# Nanobody substitutions against the p47 SEP domain

A glutamate in a short loop marks this site on the SEP domain of human NSFL1 cofactor p47. Around it lie helical arginines, a small hydrophobic patch and an exposed β-strand, which pairs with CDR3 of the starting nanobody (VHH). Nothing here is measured in a lab: every structure and every outcome is a computed prediction.

Target sequence: DVHVVLKLWKSGFSLDNGELRSYQDPSNAQFLESIRRGEVPAELRRLAHGGQVNLDMEDHRDEDFV

Starting binder: EVQLVESGGGVVQPGGSLRLSCAASGFAISDANLYWYRQAAGIERELIASIRDGRPISYVDSVKGRFTISRDNSENTMYLQMNSLRAEDTGLYYCTATLRRRLSVHYSRMTEYWGQGTLVTVSS

The two are predicted to dock like this:
């Protein structure tokens, strides 16, 4: 199983304790579009290798990345 | 515990038909986005059909007109009717369900569940 925490910030998102990923990057936009459509992004599905993906999403869009 | 169990796979001649079932437990399929994927040897999994809330049913071009995805909420089961089967349809077929649950105003959870797959062999 794969468990990821996605945090949405003012200017981008982060996965777990990773770096800010800008909303302006086309690959990041595709990642978020998958989520909007109710699909697990392909990036995460590949990490799971057929296992269960659990994506926790936290809305911090009124906050700067920390 | 959430489970998806595929069944209905088998060996069939070209031009034949199969109906795959995906029985779900631990959640109501009416609450989920539902998908069929397939995987041929040496190739990445391919999304072939979907039922998504608020969107038209969709299919990959190679199966349009031949495959029909459907669901029966009362039986908590999704189906894939496969007609006019071809050798290139051979592969392991997976059903998947993606659930999005709002836990609070600012927190939600998306989980993708996969079955173990059912093998379809179209032999000439």
């Amino acid at each position: 199983d794969v468990h990821v925490v996605l945090k949405l910030w003012k200017s981008g998102f982060s996965l777990d304790n990773g770096e800010l990923r800008s909303y302006q990057d086309p690959s990041n936009a595709q990642f978020l579009e998958s989520i909007r459509r109710g699909e697990v992004p392909a990036e995460l599905r590949r990490l799971a290798h057929g296992g269960q993906v659990n994506l926790d999403m936290e809305d911090h869009r009124d906050e700067d990345f920390v | 515990e959430v489970q998806l169990v595929e069944s209905g796979g088998g060996v069939v001649q070209p031009g034949g038909s199969l109906r795959l079932s995906c029985a779900a437990s631990g959640f109501a399929i009416s609450d989920a986005n539902l998908y069929w994927y397939r995987q041929a040897a040496g190739i990445e999994r391919e999304l072939i059909a979907s039922i998504r809330d608020g969107r038209p049913i969709s299919y990959v071009d190679s199966v349009k007109g031949r495959f029909t995805i459907s669901r029966d909420n009362s039986e908590n089961t999704m189906y894939l009717q496969m007609n006019s089967l071809r050798a290139e349809d051979t592969g392991l077929y997976y059903c998947t369900a993606t659930l999005r649950r709002r836990l609070s105003v600012h927190y939600s959870r998306m989980t993708e569940y996969w079955g173990q797959g059912t093998l379809v062999t179209v032999s000439s």

Numbering is sequential along each chain and follows no antibody scheme. Each mutant is made from the best design so far, called the parent, and compared with it.

## Y107F

If the binder is given Y107F, it will likely bind the target worse. Y107 in CDR3 rests against target E58, and with phenylalanine there the binder can no longer be placed reliably. Only the hydroxyl is removed, which suggests that a polar tip suits this acidic stretch of the target strand.

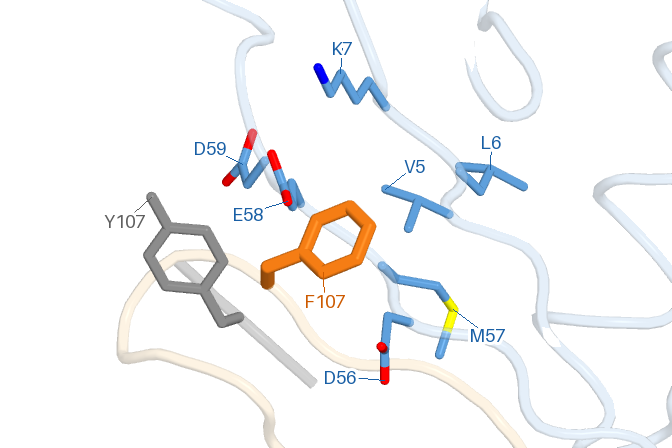
Y107F laid onto the parent's pose, with the old side chain in gray, the new one in orange and target residues, including D56, M57 and E58, in blue. These views use one predicted model apiece and draw its polar contacts as dashes; the discussion ignores those that don't recur across predictions.

## M110Y

Adding M110Y to the binder should make binding weaker. M110 in CDR3 pairs its backbone with target L55 and fits its side chain among target I35, G38, E39, V40 and L55. The mutant has no dependable modelled complex. A rigid phenol ring is plausibly too bulky for a pocket that accepts flexible methionine.

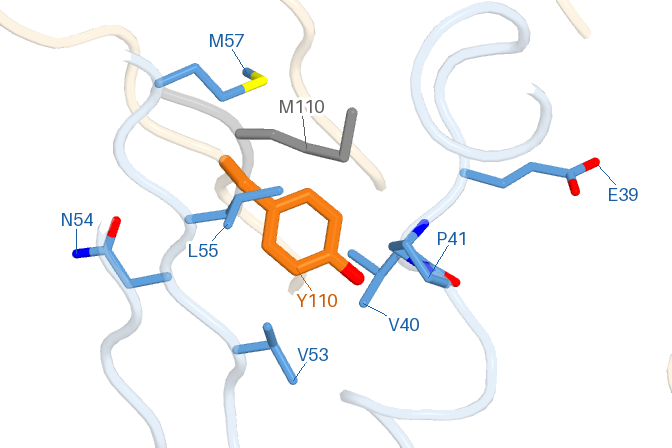
M110Y laid onto the parent's pose, near target E39, V40, P41 and L55.

## H106Y+S108N

The H106Y+S108N mutant should bind the target less tightly than the parent. In the parent, these CDR3 positions form backbone hydrogen bonds with target D59 and M57, respectively. The mutant's placement is uncertain. Asparagine's low preference for β-strands might disturb the pairing, but the two substitutions are not separated here.

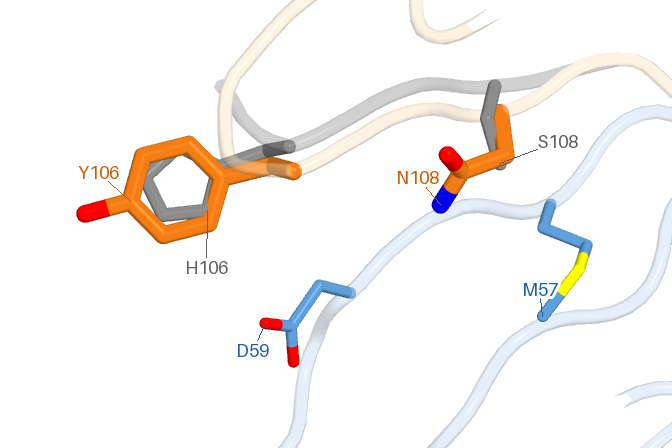
H106Y+S108N beside target M57 and D59.

## Y35H+H106K

With Y35H+H106K, the nanobody is probably a far better binder. In CDR1, Y35 hydrogen-bonds to the backbone of target G38 and leans on E39. The smaller H35 hydrogen-bonds to E39 itself, and binder N33 gains a bond to that glutamate too. In CDR3, K106 keeps the backbone bond to target D59, lies against that residue and reaches target D62 for a salt bridge.

Both substitutions give acidic target residues a polar partner, so either could contribute. The pair is carried forward.

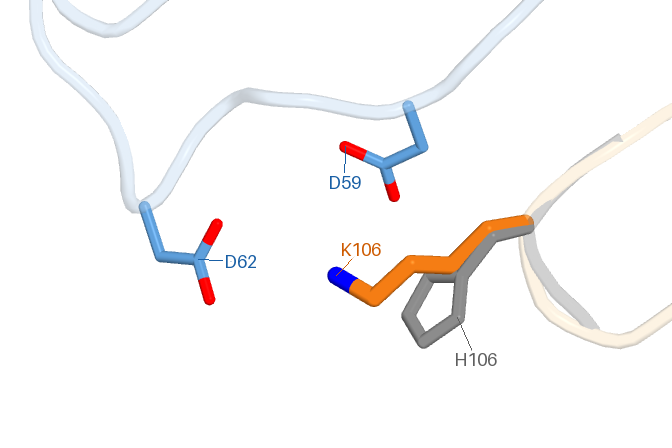
H106K beside target D59 and D62.

## Y107M+T111H

The Y107M+T111H mutant looks, in prediction, like a far worse binder than the parent. Binder Y107 now hydrogen-bonds to target D56 and lies across D56 and E58, while binder T111 touches target Q52 and hydrogen-bonds to N54. No trustworthy complex emerges for the mutant. Methionine cannot replace the tyrosine's hydrogen bond, and histidine may fit poorly where a compact threonine sits.

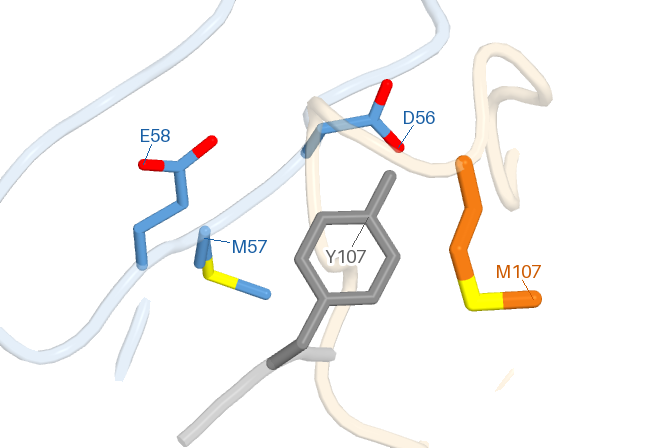
Y107M laid onto the parent's pose, near target D56, M57 and E58.

## T111F

Should the binder carry T111F, its predicted affinity for the target will fall steeply. Phenylalanine replaces the small CDR3 side chain that meets target Q52 and hydrogen-bonds to N54, and the binder no longer docks convincingly. Position 111 is thus sensitive on its own. Threonine probably suits it by combining a hydroxyl with a β-branched shape that favors a strand.

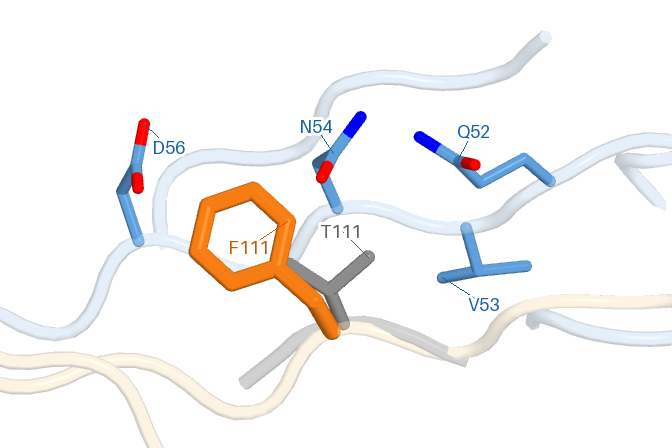
T111F laid onto the parent's pose, near target Q52, V53 and N54.

## T98M

Given T98M, the binder will likely bind the target worse. T98 in CDR3 only grazes target G38 and V40, whereas M98 presses against V40. Binder E112 gains a backbone hydrogen bond to target Q52, but binder M110 loses its contact with V40, and binder T111 and Y113 lose theirs with Q52. The longer side chain seems to win its contact by displacing its neighbors.

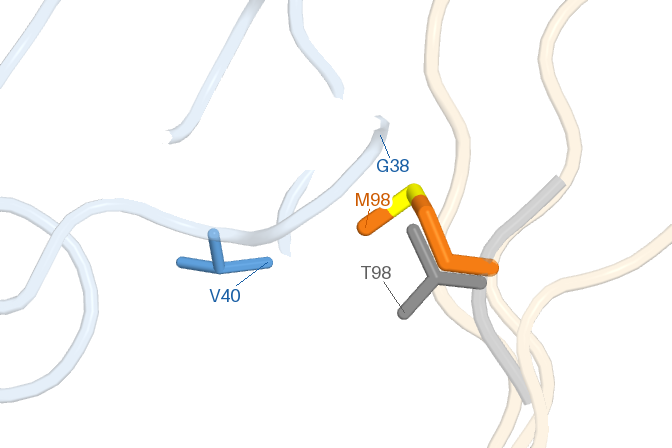
T98M beside target G38 and V40.

## R100M

Adding R100M should make binding little different. In the current parent, R100 of CDR3 lies against target M57, and methionine does the same. The arginine's charge appears dispensable, but with no gain from the swap the parent is kept.

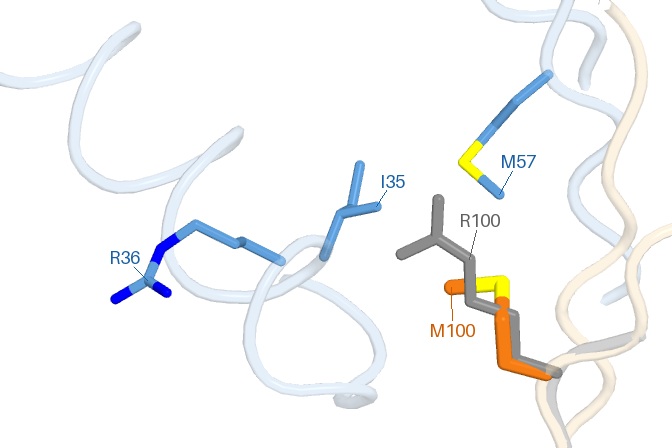
R100M near target I35, R36 and M57.

## R55D+M110H

The R55D+M110H mutant is expected to bind less tightly than the parent. Binder R55 in CDR2 sits against target R37, bringing like charges together. D55 removes that repulsion but finds no lasting contact. Binder H110 keeps the backbone bond to target L55 and touches M57, yet gives up methionine's packing on I35, G38, E39, V40 and L55. Losing the pocket plausibly outweighs any electrostatic relief.

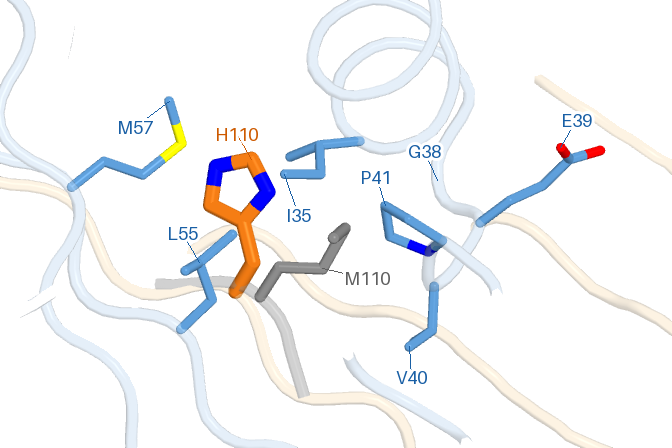
M110H among target I35, G38, E39, V40, L55 and M57.

## S108M+M110Q

S108M+M110Q probably yields a far worse binder. In the parent, these positions pair with the backbone of target M57 and L55, and M110 also fills the pocket. The mutant has no reliable binding mode. Glutamine is close to methionine in length, so putting a polar amide in a largely nonpolar site is a likely cost, although S108M may share the blame.

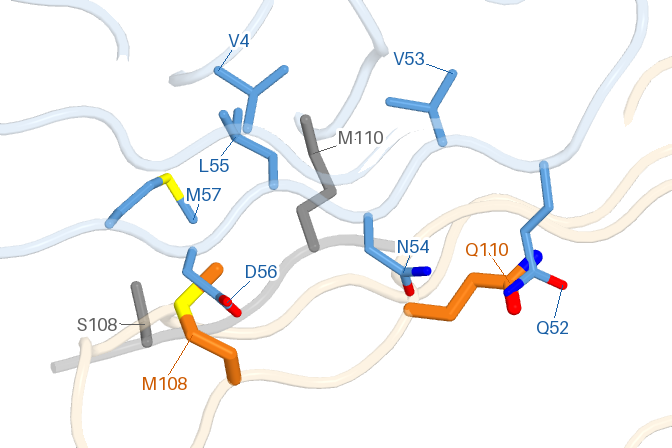
S108M+M110Q laid onto the parent's pose, along target Q52 to M57.

## R55E+M110L

The R55E+M110L mutant looks like a better binder than the parent, as modelled. Binder E55 turns the like-charge approach to target R37 into a salt bridge, which the shorter aspartate does not form in the earlier mutant. Binder L110 keeps the backbone bond to target L55 and the packing on G38, E39, V40 and L55, though not on I35. Binder R52 now comes close to the like charge of R37.

The new salt bridge and a pocket still filled by a nonpolar side chain could together explain the gain, but neither substitution is tested alone. Both pass into the new parent.

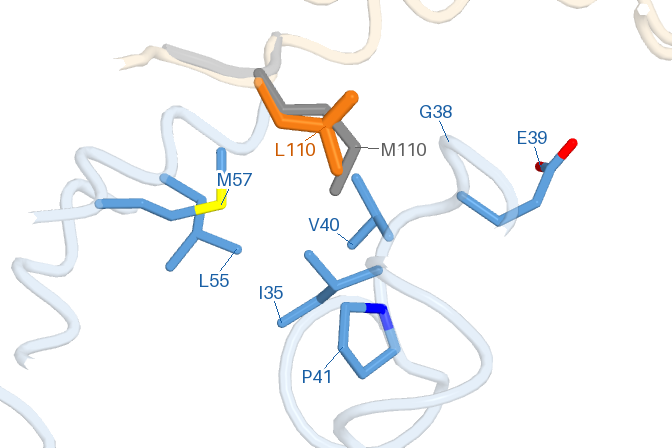
M110L among target I35, G38, E39, V40 and L55.

## S108Q

Should the binder carry S108Q, its predicted affinity will hold roughly steady. Like serine, Q108 pairs its backbone with target M57, and it also lays its side chain against that residue. The extra contact brings no clear benefit, which suggests that this position works mainly through its backbone. S108 stays.

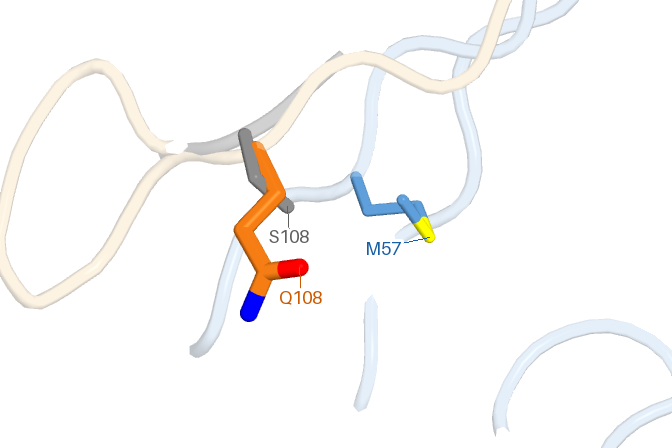
S108Q beside target M57.

## H35N+L110N

If the binder is given H35N+L110N, it will likely bind the target far worse. Binder N35 hardly reaches target E39, to which H35 hydrogen-bonds. Binder N110 keeps the strand pairing, touches target G38 and M57 and bonds to the backbone of E39, but lacks leucine's packing on V40 and L55.

Elsewhere, binder N33 and the binder's own R45 lose hydrogen bonds to the backbone of target G38 and G50, respectively. New contacts, including a bond from binder T98 to target E39, apparently cannot make up for the looser hold on the loop and pocket.

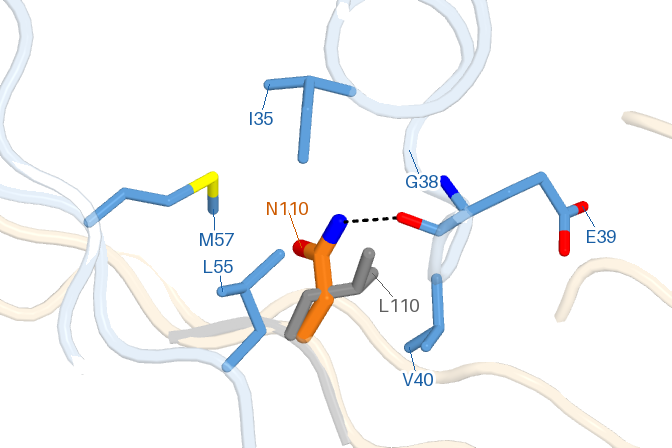
L110N among target G38, E39, V40, L55 and M57.

## T111Y+Y113Q

Adding T111Y+Y113Q should make binding weaker. Binder T111 and Y113 both rest on target Q52, with T111 also hydrogen-bonded to N54. In the mutant, Y111 merely brushes N54 and Q113 scarcely meets Q52. The backbone pairing of binder E112 with target V53 gives way to other hydrogen bonds, and binder L110 loses contact with target E39. As with T111F, a large ring may unsettle this end of the strand, though Y113Q could contribute.

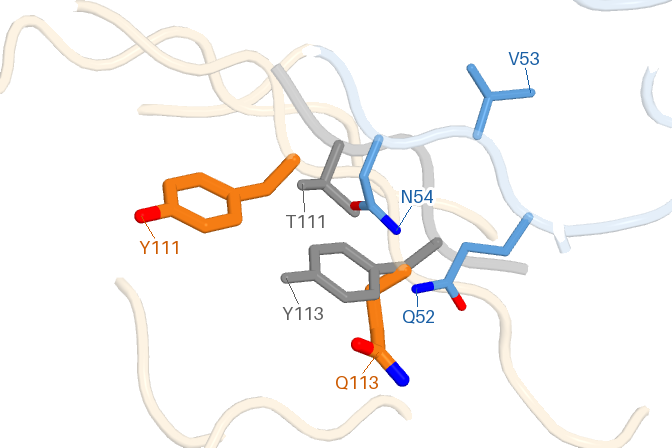
T111Y+Y113Q beside target Q52, V53 and N54.

## E112L

The E112L mutant should bind the target more tightly than the parent. E112 in CDR3 forms a salt bridge with target R45, but it also sits on hydrophobic V40 and near the like charge of E39. L112 keeps the backbone bond to target V53 and nestles against V40, R45 and V53. Binder framework residue W114 gains packing on target G50 and G51 and a hydrogen bond to the G51 backbone.

Nonpolar packing and relief from repulsion seem to be worth more here than the salt bridge. E112L is carried forward.

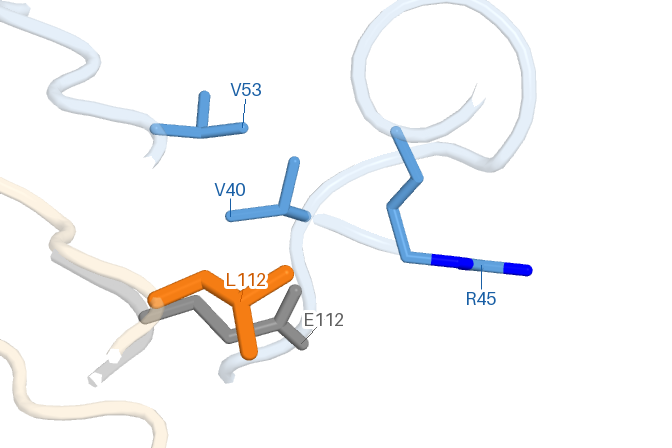
E112L among target V40, R45 and V53.

## R100T

R100T is probably a neutral change. In this parent, binder R100 hydrogen-bonds to the backbone of target I35 and R36, while the shorter T100 only skims G38. Binder H35 gains packing on target E39, and binder T98 gains a bond to the G38 backbone. Either these compensate or, as R100M also suggests, the arginine contributes little. The parent is unchanged.

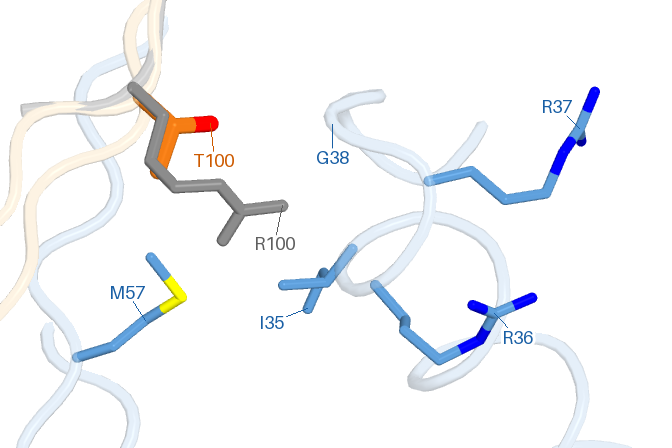
R100T near target I35, R36, R37 and G38.

## R109W+L110H

The R109W+L110H mutant looks like a far worse binder than the parent in the prediction. It removes both the salt bridge from binder R109 to target D56 and the leucine seated among target I35, G38, E39 and V40. No credible complex remains. The result agrees with the other mutants that have a polar residue at 110, but the separate cost of R109W is unknown.

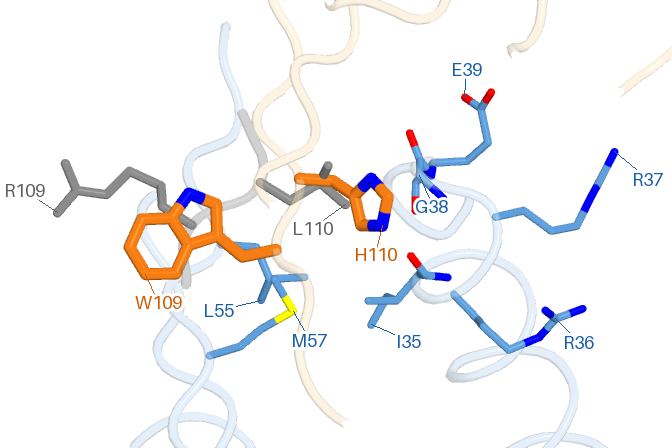
R109W+L110H laid onto the parent's pose, near target I35, G38, E39, L55 and M57.

## K106Y

Should the binder carry K106Y, its computed affinity will stay about the same. Y106 retains the backbone bond and packing with target D59 but lacks the salt bridge to D62, so that bridge appears optional. This hints that Y35H drives the earlier large gain and S108N the loss in H106Y+S108N, although the parents differ. K106 is retained.

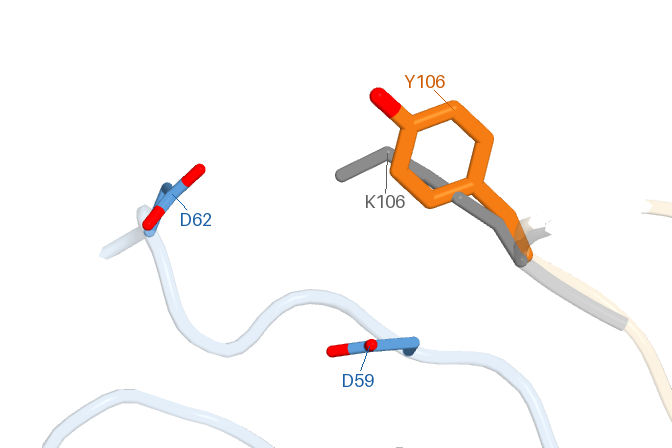
K106Y beside target D59 and D62.

## H35Y

If the binder is given H35Y, it will likely bind the target worse. The restored tyrosine still hydrogen-bonds to target E39 and also lies against it. Binder T98 gains a bond to the backbone of target G38, but binder N33 loses its bonds to G38 and E39, and binder L110 loses touch with target I35. This reversion isolates a benefit of histidine, perhaps because its smaller ring lets N33 approach the loop. H35 stays.

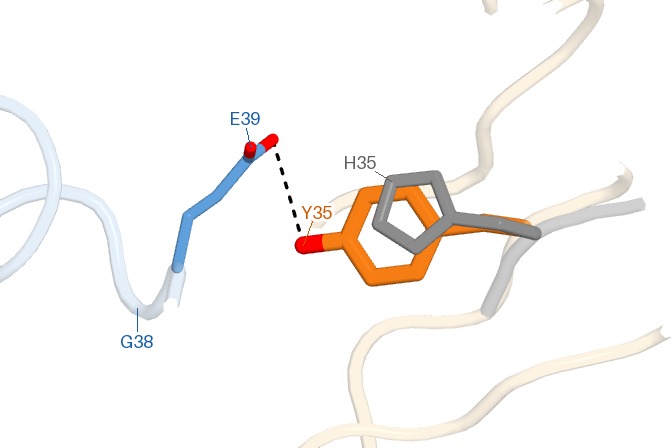
H35Y beside target G38 and E39.

## Y35H+R55E+H106K+M110L+E112L

The best design overall combines these substitutions. It is predicted to bind far better than the starting nanobody, and its interface is modelled with confidence.

Final binder: EVQLVESGGGVVQPGGSLRLSCAASGFAISDANLHWYRQAAGIERELIASIRDGEPISYVDSVKGRFTISRDNSENTMYLQMNSLRAEDTGLYYCTATLRRRLSVKYSRLTLYWGQGTLVTVSS

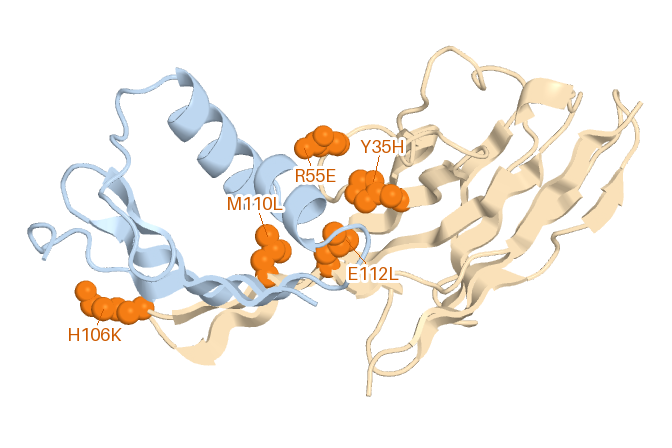
The whole final complex, with the target in pale blue, the binder in pale orange and the side chains that differ from the start as orange spheres.

## What this target wants from a binder

The predictions favor a CDR3 strand in which binder positions 106, 108, 110 and 112 pair with the backbone of target D59, M57, L55 and V53. Positions 110 and 112 call for nonpolar, nonaromatic side chains to cover the patch around target V40: leucine or methionine at 110, and leucine over glutamate at 112. The intervening positions meet polar target residues and do best with tyrosine at 107 and threonine at 111. Binder R109 complements target D56, though it is never varied alone.

At target E39, the predictions favor histidine at binder position 35, supported by N33 and R52. Glutamate at binder position 55 suits target R37, with the caveat that it is only tested alongside M110L. There is more freedom at binder positions 100 (arginine, methionine or threonine), 106 (lysine or tyrosine) and 108 (serine or glutamine).

The binder substitutions to avoid are polar or aromatic residues at 110, rings at 111, loss of the hydroxyl at 107, methionine at 98 and a return to tyrosine at 35. On this surface, an added contact is not expected to help if it pushes neighboring binder residues off the target.